Student: The target is a structural protein from Kochitakasuvirus, or possibly one domain of it.

Target sequence: MALKYSSGLRNSMIADQPLRNLLTGSVIRIYSGSAPATADATLGSAVLLVEISVNGSGNGVSFESTVSNGTLTKSLSEVWNGTCVATGTASFFRMVQPTDDGSASNIDPRIQGTVAVSGADMNITQPNLTSGAVQSLEYFYLTMPES

Starting minibinder: DSSLSIFMRLYDEGSRKIYRKYLKAVKEALKKLPEFSGFSEQEYKMMAEFLFDEASELYPDLSLEEQEKEIKKYLKENPKEFKEEFEKYLKEAQ

Co-folded model of the target and the binder:
């Protein structure tokens, strides 16, 4: 499985800021429907199921300040969760700034990946999400591999 | 490849409570094994998370309680092998 990176993320990492700075303050949005072919593409008919944020507040996430082994790690002091706003089968996610509206963009920093019970970028214990149910992301590790 | 790799899992509220209970048990089991001395609390947490992710792939029909038992058995029988596997995972190159 391979993540998809928006043009905005890729360009900013190369030219402007470290990955941690670009992802700090992001939220993670989980959708039903067909994943867009690229992270730049509009969401189309995808339906938002849940937005994961700090305490479900809409406030974006932060990471552990100590980095080892090229790995960006969820803050140990934060709870990353959200309440589902729709019922559906989770199929993909985007990690984005809260102001991202999901439209076509070559400047917004985004990471997009698959969601499934196993073998996905985000694995999920129950892929059929129900409006009103709370979902929690218990751990998050993002690694730049050595080779 | 040099692409980023990601490790994360989403839990409903009921599963989250059960998971956290058994994750703590596996962390404590790791701390008692001599092969795993000297790691940080965060590293023990990450090892336990890795073990449950692998167990869910290998034993999808087992409950979290049953998976915890399999993990503890694996750790008792294969501590050096797991340590090497986990260190490879951290590098994502092996």
């Amino acid at each position: 499985m391979a993540l998809k990176y928006s043009s905005g993320l890729r360009n900013s990492m190369i030219a402007d800021q470290p990955l941690r700075n670009l992802l700090t303050g992001s939220v993670i949005r989980i959708y039903s429907g067909s994943a867009p072919a690229t992270a730049d593409a509009t969401l189309g008919s995808a339906v938002l199921l849940v937005e994961i944020s700090v305490n479900g507040s809409g406030n974006g996430v932060s990471f552990e300040s100590t980095v080892s082994n090229g790995t960006l790690t969820k803050s140990l002091s934060e709870v990353w969760n959200g309440t589902c706003v729709a019922t559906g089968t989770a199929s993909f996610f985007r990690m984005v700034q809260p102001t991202d509206d999901g439209s076509a963009s070559n400047i917004d920093p985004r990471i997009q990946g698959t969601v499934a019970v196993s073998g996905a970028d985000m694995n999920i214990t129950q892929p059929n999400l129900t409006s009103g149910a709370v979902q929690s992301l218990e751990y998050f590790y993002l690694t730049m591999p050595e080779s | 490849d040099s692409s980023l790799s990601i490790f994360m899992r989403l839990y409903d509220e009921g599963s989250r409570k059960i998971y956290r209970k058994y994750l703590k048990a596996v962390k404590e089991a790791l701390k008692k094994l001599p092969e795993f001395s000297g790691f940080s609390e965060q590293e023990y947490k990450m090892m336990a998370e890795f073990l449950f992710d692998e167990a869910s792939e290998l034993y999808p029909d087992l409950s979290l309680e049953e998976q915890e038992k399999e993990i503890k058995k694996y750790l008792k029988e294969n501590p050096k092998e797991f340590k090497e596997e986990f260190e490879k995972y951290l590098k994502e190159a092996q």

All structures and binding outcomes here are predictions from modeled complexes, not measurements.

The first step is L10W. The binder's strand residue L10 packs against target I30, I52, M122, I124 and Q135 through L137. Is this a gain or a loss for binding?

Tutor: Seemingly a large predicted loss, and the variant has no reliable pose. The indole is probably too bulky for this mostly hydrophobic pocket, and may disturb residue 10's backbone hydrogen bonds to target N123 and T125. We keep the start as the parent sequence.

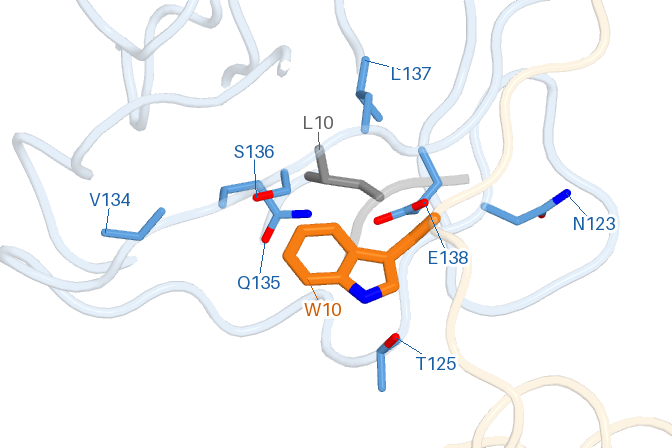
L10W near target N123, T125 and V134 through E138, with the old side chain gray, the new one orange and target residues blue. Each close-up shows one of several predicted models, with close polar atoms joined by dashes; the discussion ignores those that don't recur across predictions.

Student: Next is R16E+D53I, both in binder helices. R16 forms a salt bridge with target E138, while D53 only grazes N123 and Y139. Would ordering this give me a better binder?

Tutor: No, a worse one is predicted, with no dependable placement. Putting an acid beside E138 plausibly turns attraction into repulsion, though D53I may share the blame.

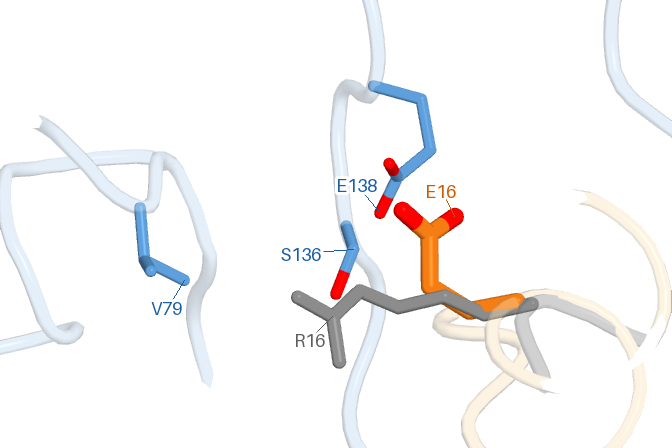
R16E overlaid on the parent's pose, near target V79, S136 and E138.

Student: Take F7M+L10I+D12P, along the binder's first strand. F7 lies against target Y139 and Y141, L10 fills its pocket, and D12 brushes T125, Q126, V134 and Q135. How well does this bind?

Tutor: Probably better than before, by prediction, so it becomes the parent sequence. M7 keeps both tyrosines, I10 retains much of the pocket, and P12 only skims V134 and Q135. Binder R9 adds a backbone hydrogen bond to target Y139. Isoleucine's preference for strands may help, but no mutation can be credited alone.

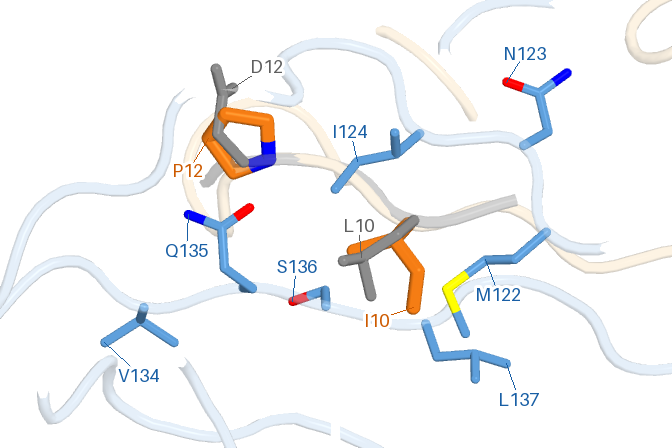
L10I and D12P beside target M122 through I124 and V134 through L137.

Student: In R16F+E57R+A93K, binder R16 hydrogen-bonds to target S136, helical E57 contacts S118 and the G119 backbone, and A93, in the tail, pairs its backbone with S147. Gain or loss?

Tutor: A large loss is predicted, and the pose is uncertain. Phenylalanine cannot replace arginine's hydrogen bond, but any of the three mutations could be responsible.

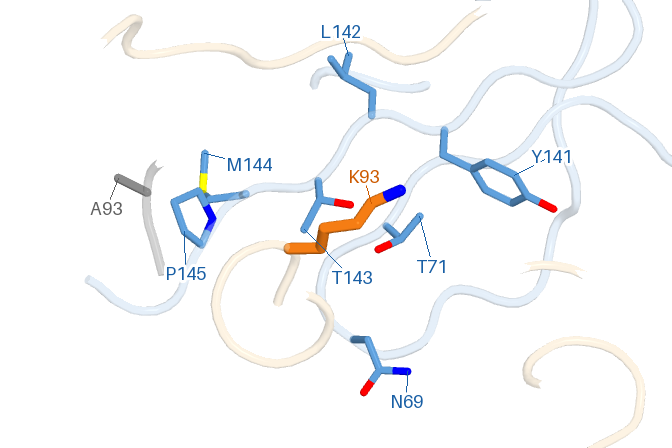
A93K overlaid on the parent's pose, near target N69, T71 and Y141 through P145.

Student: Binder M7 rests on target Y139 and Y141, with backbone bonding to Y141. Would ordering M7L improve on the parent sequence?

Tutor: No, it is expected to bind worse. L7 keeps those contacts, but binder R9 loses its backbone bond to target Y139, and Y11 its hydrogen bond to E138. Branched leucine may settle against the rings less easily than flexible methionine.

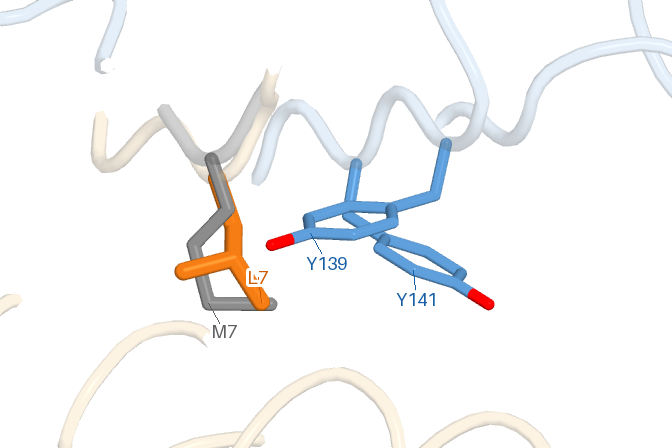
M7L against target Y139 and Y141.

Student: Binder S5, early in the strand, pairs its backbone with target T143. After S5K, how well does it bind?

Tutor: Much better than before, according to the prediction, and this is the new parent sequence. K5 preserves the pairing and reaches target P145. Lysine's long hydrocarbon stem can lie against the proline ring while its charge stays in water, which may explain the gain.

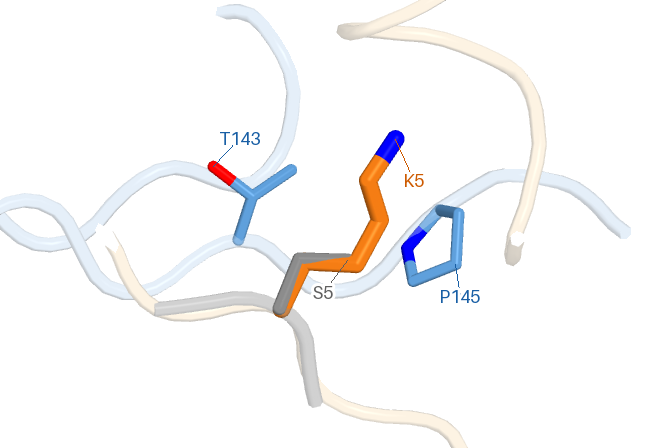
S5K beside target T143 and P145.

Student: M7F returns the original ring to the binder position lying on target Y139 and Y141. Is that a gain or a loss?

Tutor: Seemingly a large predicted loss, with no trustworthy pose. The starting design accommodates phenylalanine, but in this background the slimmer methionine appears to fit better. That hints that F7M contributes to the earlier gain.

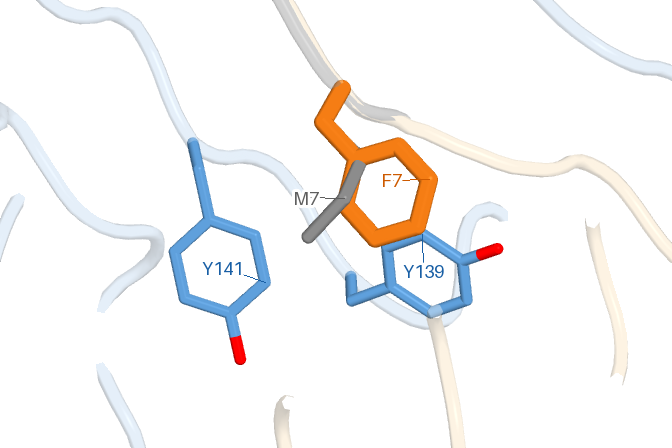
M7F beside target Y139 and Y141.

Student: K91, in the binder's last helix, packs on target E146 and makes backbone bonds with E146 and S147. Would ordering K91Y give me a better binder?

Tutor: No, the model suggests a worse one. Y91 keeps those contacts, so they do not explain it. Removing a positive charge near E146 is one possible cost.

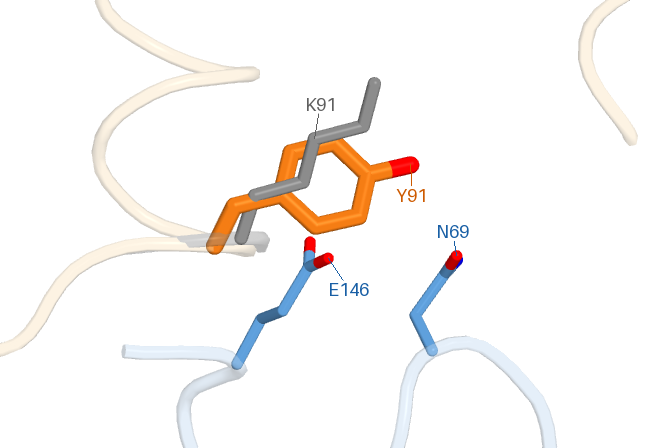
K91Y near target N69 and E146.

Student: Now Y11H+L90E. The binder's strand residue Y11 pairs with target S136 and packs on E138, while helical L90 leans on N69. How well does this bind?

Tutor: Probably far less well, as modeled. H11 keeps its partners, touches T125 and hydrogen-bonds to E138, but E90 nearly leaves N69, and binder R16 loses its salt bridge to E138. Those losses may outweigh the new bond, though the mutations cannot be separated.

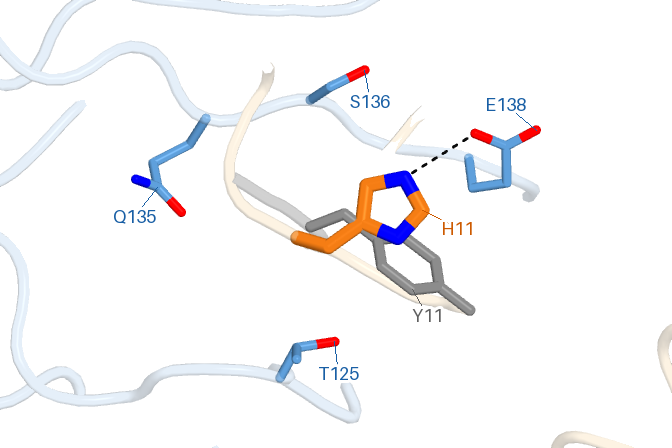
Y11H among target T125, Q135, S136 and E138.

Student: Consider K5R+E13Q+A93L. Binder K5 contacts target T143 and P145, loop residue E13 packs and pairs with V134, and A93 pairs with S147. Gain or loss?

Tutor: A large computed loss, without a convincing pose. Even conservative-looking swaps at 5 and 13 may matter, or leucine may be too large at 93. The cause stays unresolved.

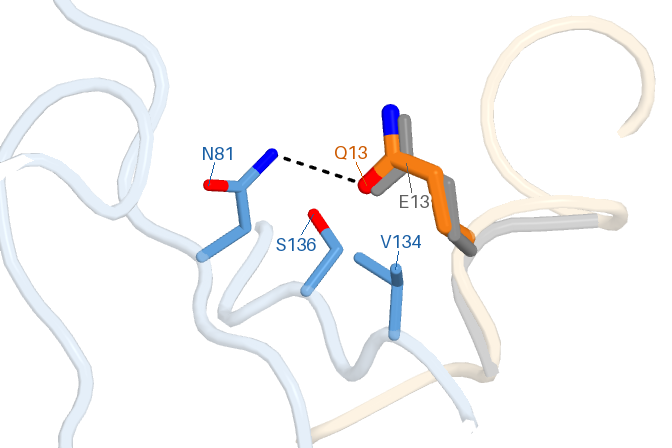
E13Q near target N81, V134 and S136.

Student: K45, in the binder's second helix, packs on target L76. Would ordering K45R give me a better binder?

Tutor: Yes, a better one is predicted, and it becomes the parent sequence. R45 still packs on L76, and binder E43 gains a hydrogen bond to target N69. Arginine's broader tip may seat the helix better, though the contacts offer limited evidence.

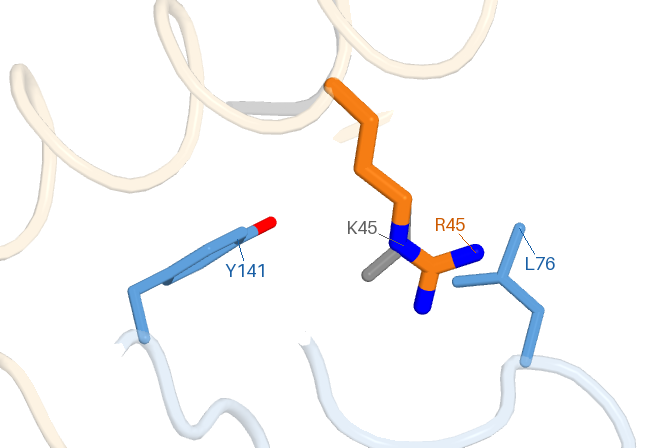
K45R near target L76 and Y141.

Student: With K5L+R45T+E57L, the binder's old side chains touch target P145, L76, and S118 and G119, respectively. How well does it bind?

Tutor: Much less well, the prediction says. L5 retains T143 and P145, but T45 leaves L76 and only grazes Y141, while L57 hardly reaches S118 or G119. Lost helix contacts are a plausible cause, though losing K5's charge could also matter.

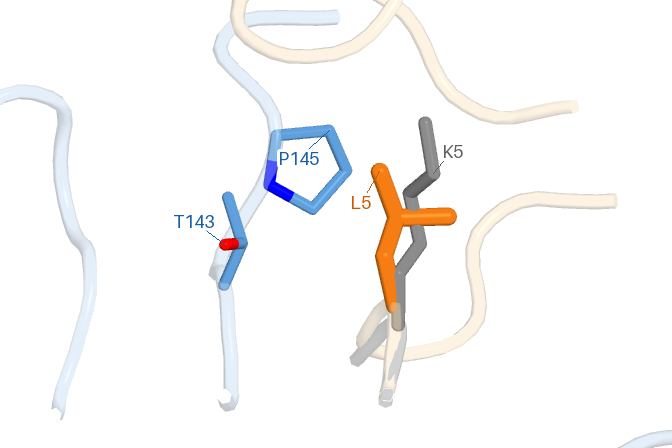
K5L beside target T143 and P145.

Student: Next is M8A+E57S. The binder's strand residue M8 packs on target F93, M122, L137 and F140, and E57 touches S118 and hydrogen-bonds to G119. Gain or loss?

Tutor: Seemingly a predicted gain, so it becomes the parent sequence. A8 keeps M122, L137, F140 and its backbone bond to N123, while binder I6 takes over contact with F93. S57 stays on S118 without the G119 bond, and binder R9 now bonds to the target's V117 backbone. Smaller side chains may allow a closer fit, but neither mutation is tested alone.

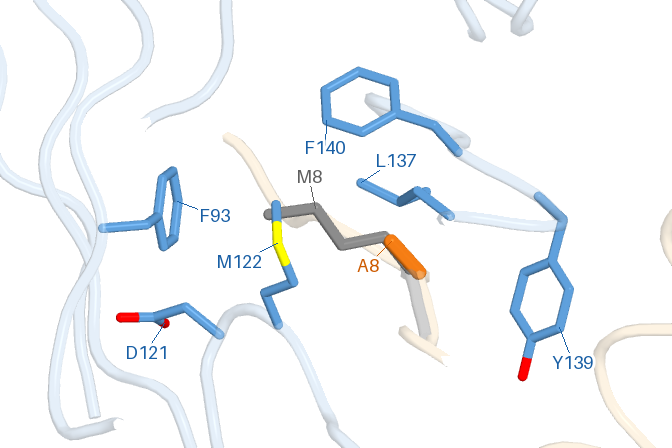
M8A among target F93, D121, M122, L137, Y139 and F140.

Student: L4, in the binder's opening loop, packs on target Y5, L19, L142 and M144. Would ordering L4M give me a better binder?

Tutor: No, an equivalent one is expected, so L4 stays. M4 keeps the same partners and the backbone bond to Y5. This patch seems to accept either medium-sized hydrophobic side chain.

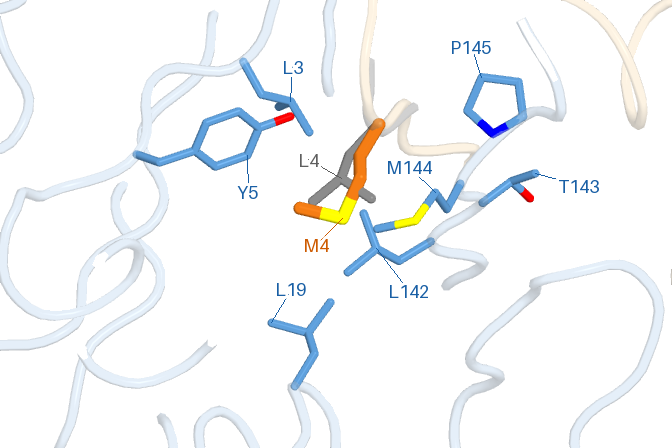
L4M among target L3, Y5, L19 and L142 through P145.

Student: Binder M7 still lies on target Y139 and Y141. After M7W, how well does it bind?

Tutor: Probably far less well, by the model. W7 touches both tyrosines, but binder R9 loses its backbone bond to target E138, and Y19 loses contact with Y139. As with leucine and phenylalanine, a bulkier or less adaptable shape seems to fit poorly here.

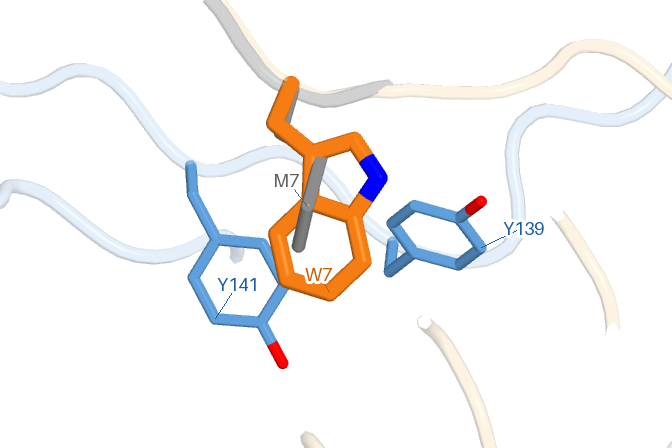
M7W against target Y139 and Y141.

Student: M46, in the binder's second helix, packs on target T71 and Y141. Is M46V a gain or a loss?

Tutor: Seemingly a large predicted loss. V46 keeps Y141 but no longer reaches T71, and hydrogen bonds from binder E43 to target N69 and from D53 to N123 disappear. Valine is probably too short, and its branching also suits helices poorly.

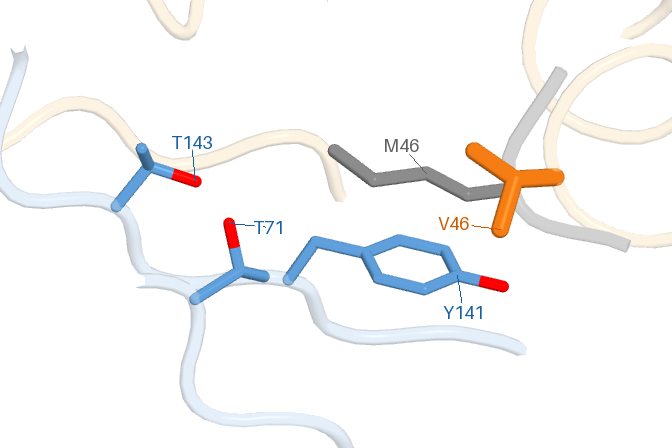
M46V near target T71, Y141 and T143.

Student: Which design is best overall, and what does this target want?

Tutor: The best carries S5K+F7M+M8A+L10I+D12P+K45R+E57S. It has a confidently modeled interface and is predicted to bind far better than the start.

Final sequence: DSSLKIMARIYPEGSRKIYRKYLKAVKEALKKLPEFSGFSEQEYRMMAEFLFDEASSLYPDLSLEEQEKEIKKYLKENPKEFKEEFEKYLKEAQ

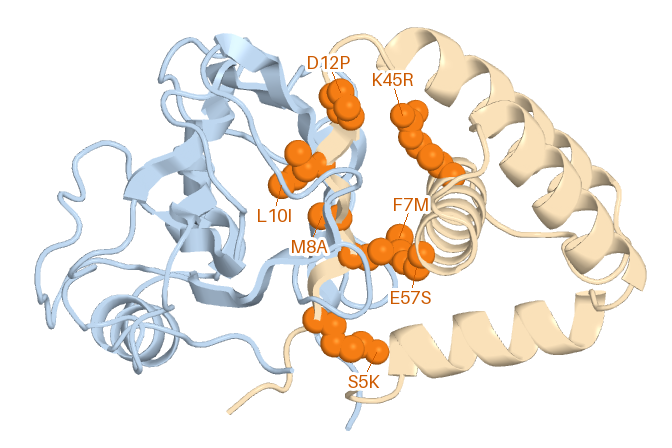
The final complex, with the target pale blue, the binder pale orange and side chains that differ from the start as orange spheres.

Tutor: The predictions favor a binder strand, residues 5 through 11, that pairs its backbone with target S136 through T143 on one side and N123 and T125 on the other. Its hydrophobic contacts call for modest side chains: leucine or methionine at 4, isoleucine at 6, alanine at 8 (with serine at 57), and isoleucine or leucine at 10. They favor flexible methionine at 7 against target Y139 and Y141, and lysine at 5 against P145.

From the binder's helices, they favor long side chains, with R45 reaching target L76 and M46 reaching T71 and Y141, and positive charges at 16 and 91, near target E138 and E146. They disfavor tryptophan at 10, aromatic rings or leucine at 7, valine at 46 and tyrosine at 91. An acid at 16 or 90 and a short residue at 45 also look unfavorable, though that evidence comes only from combined mutations.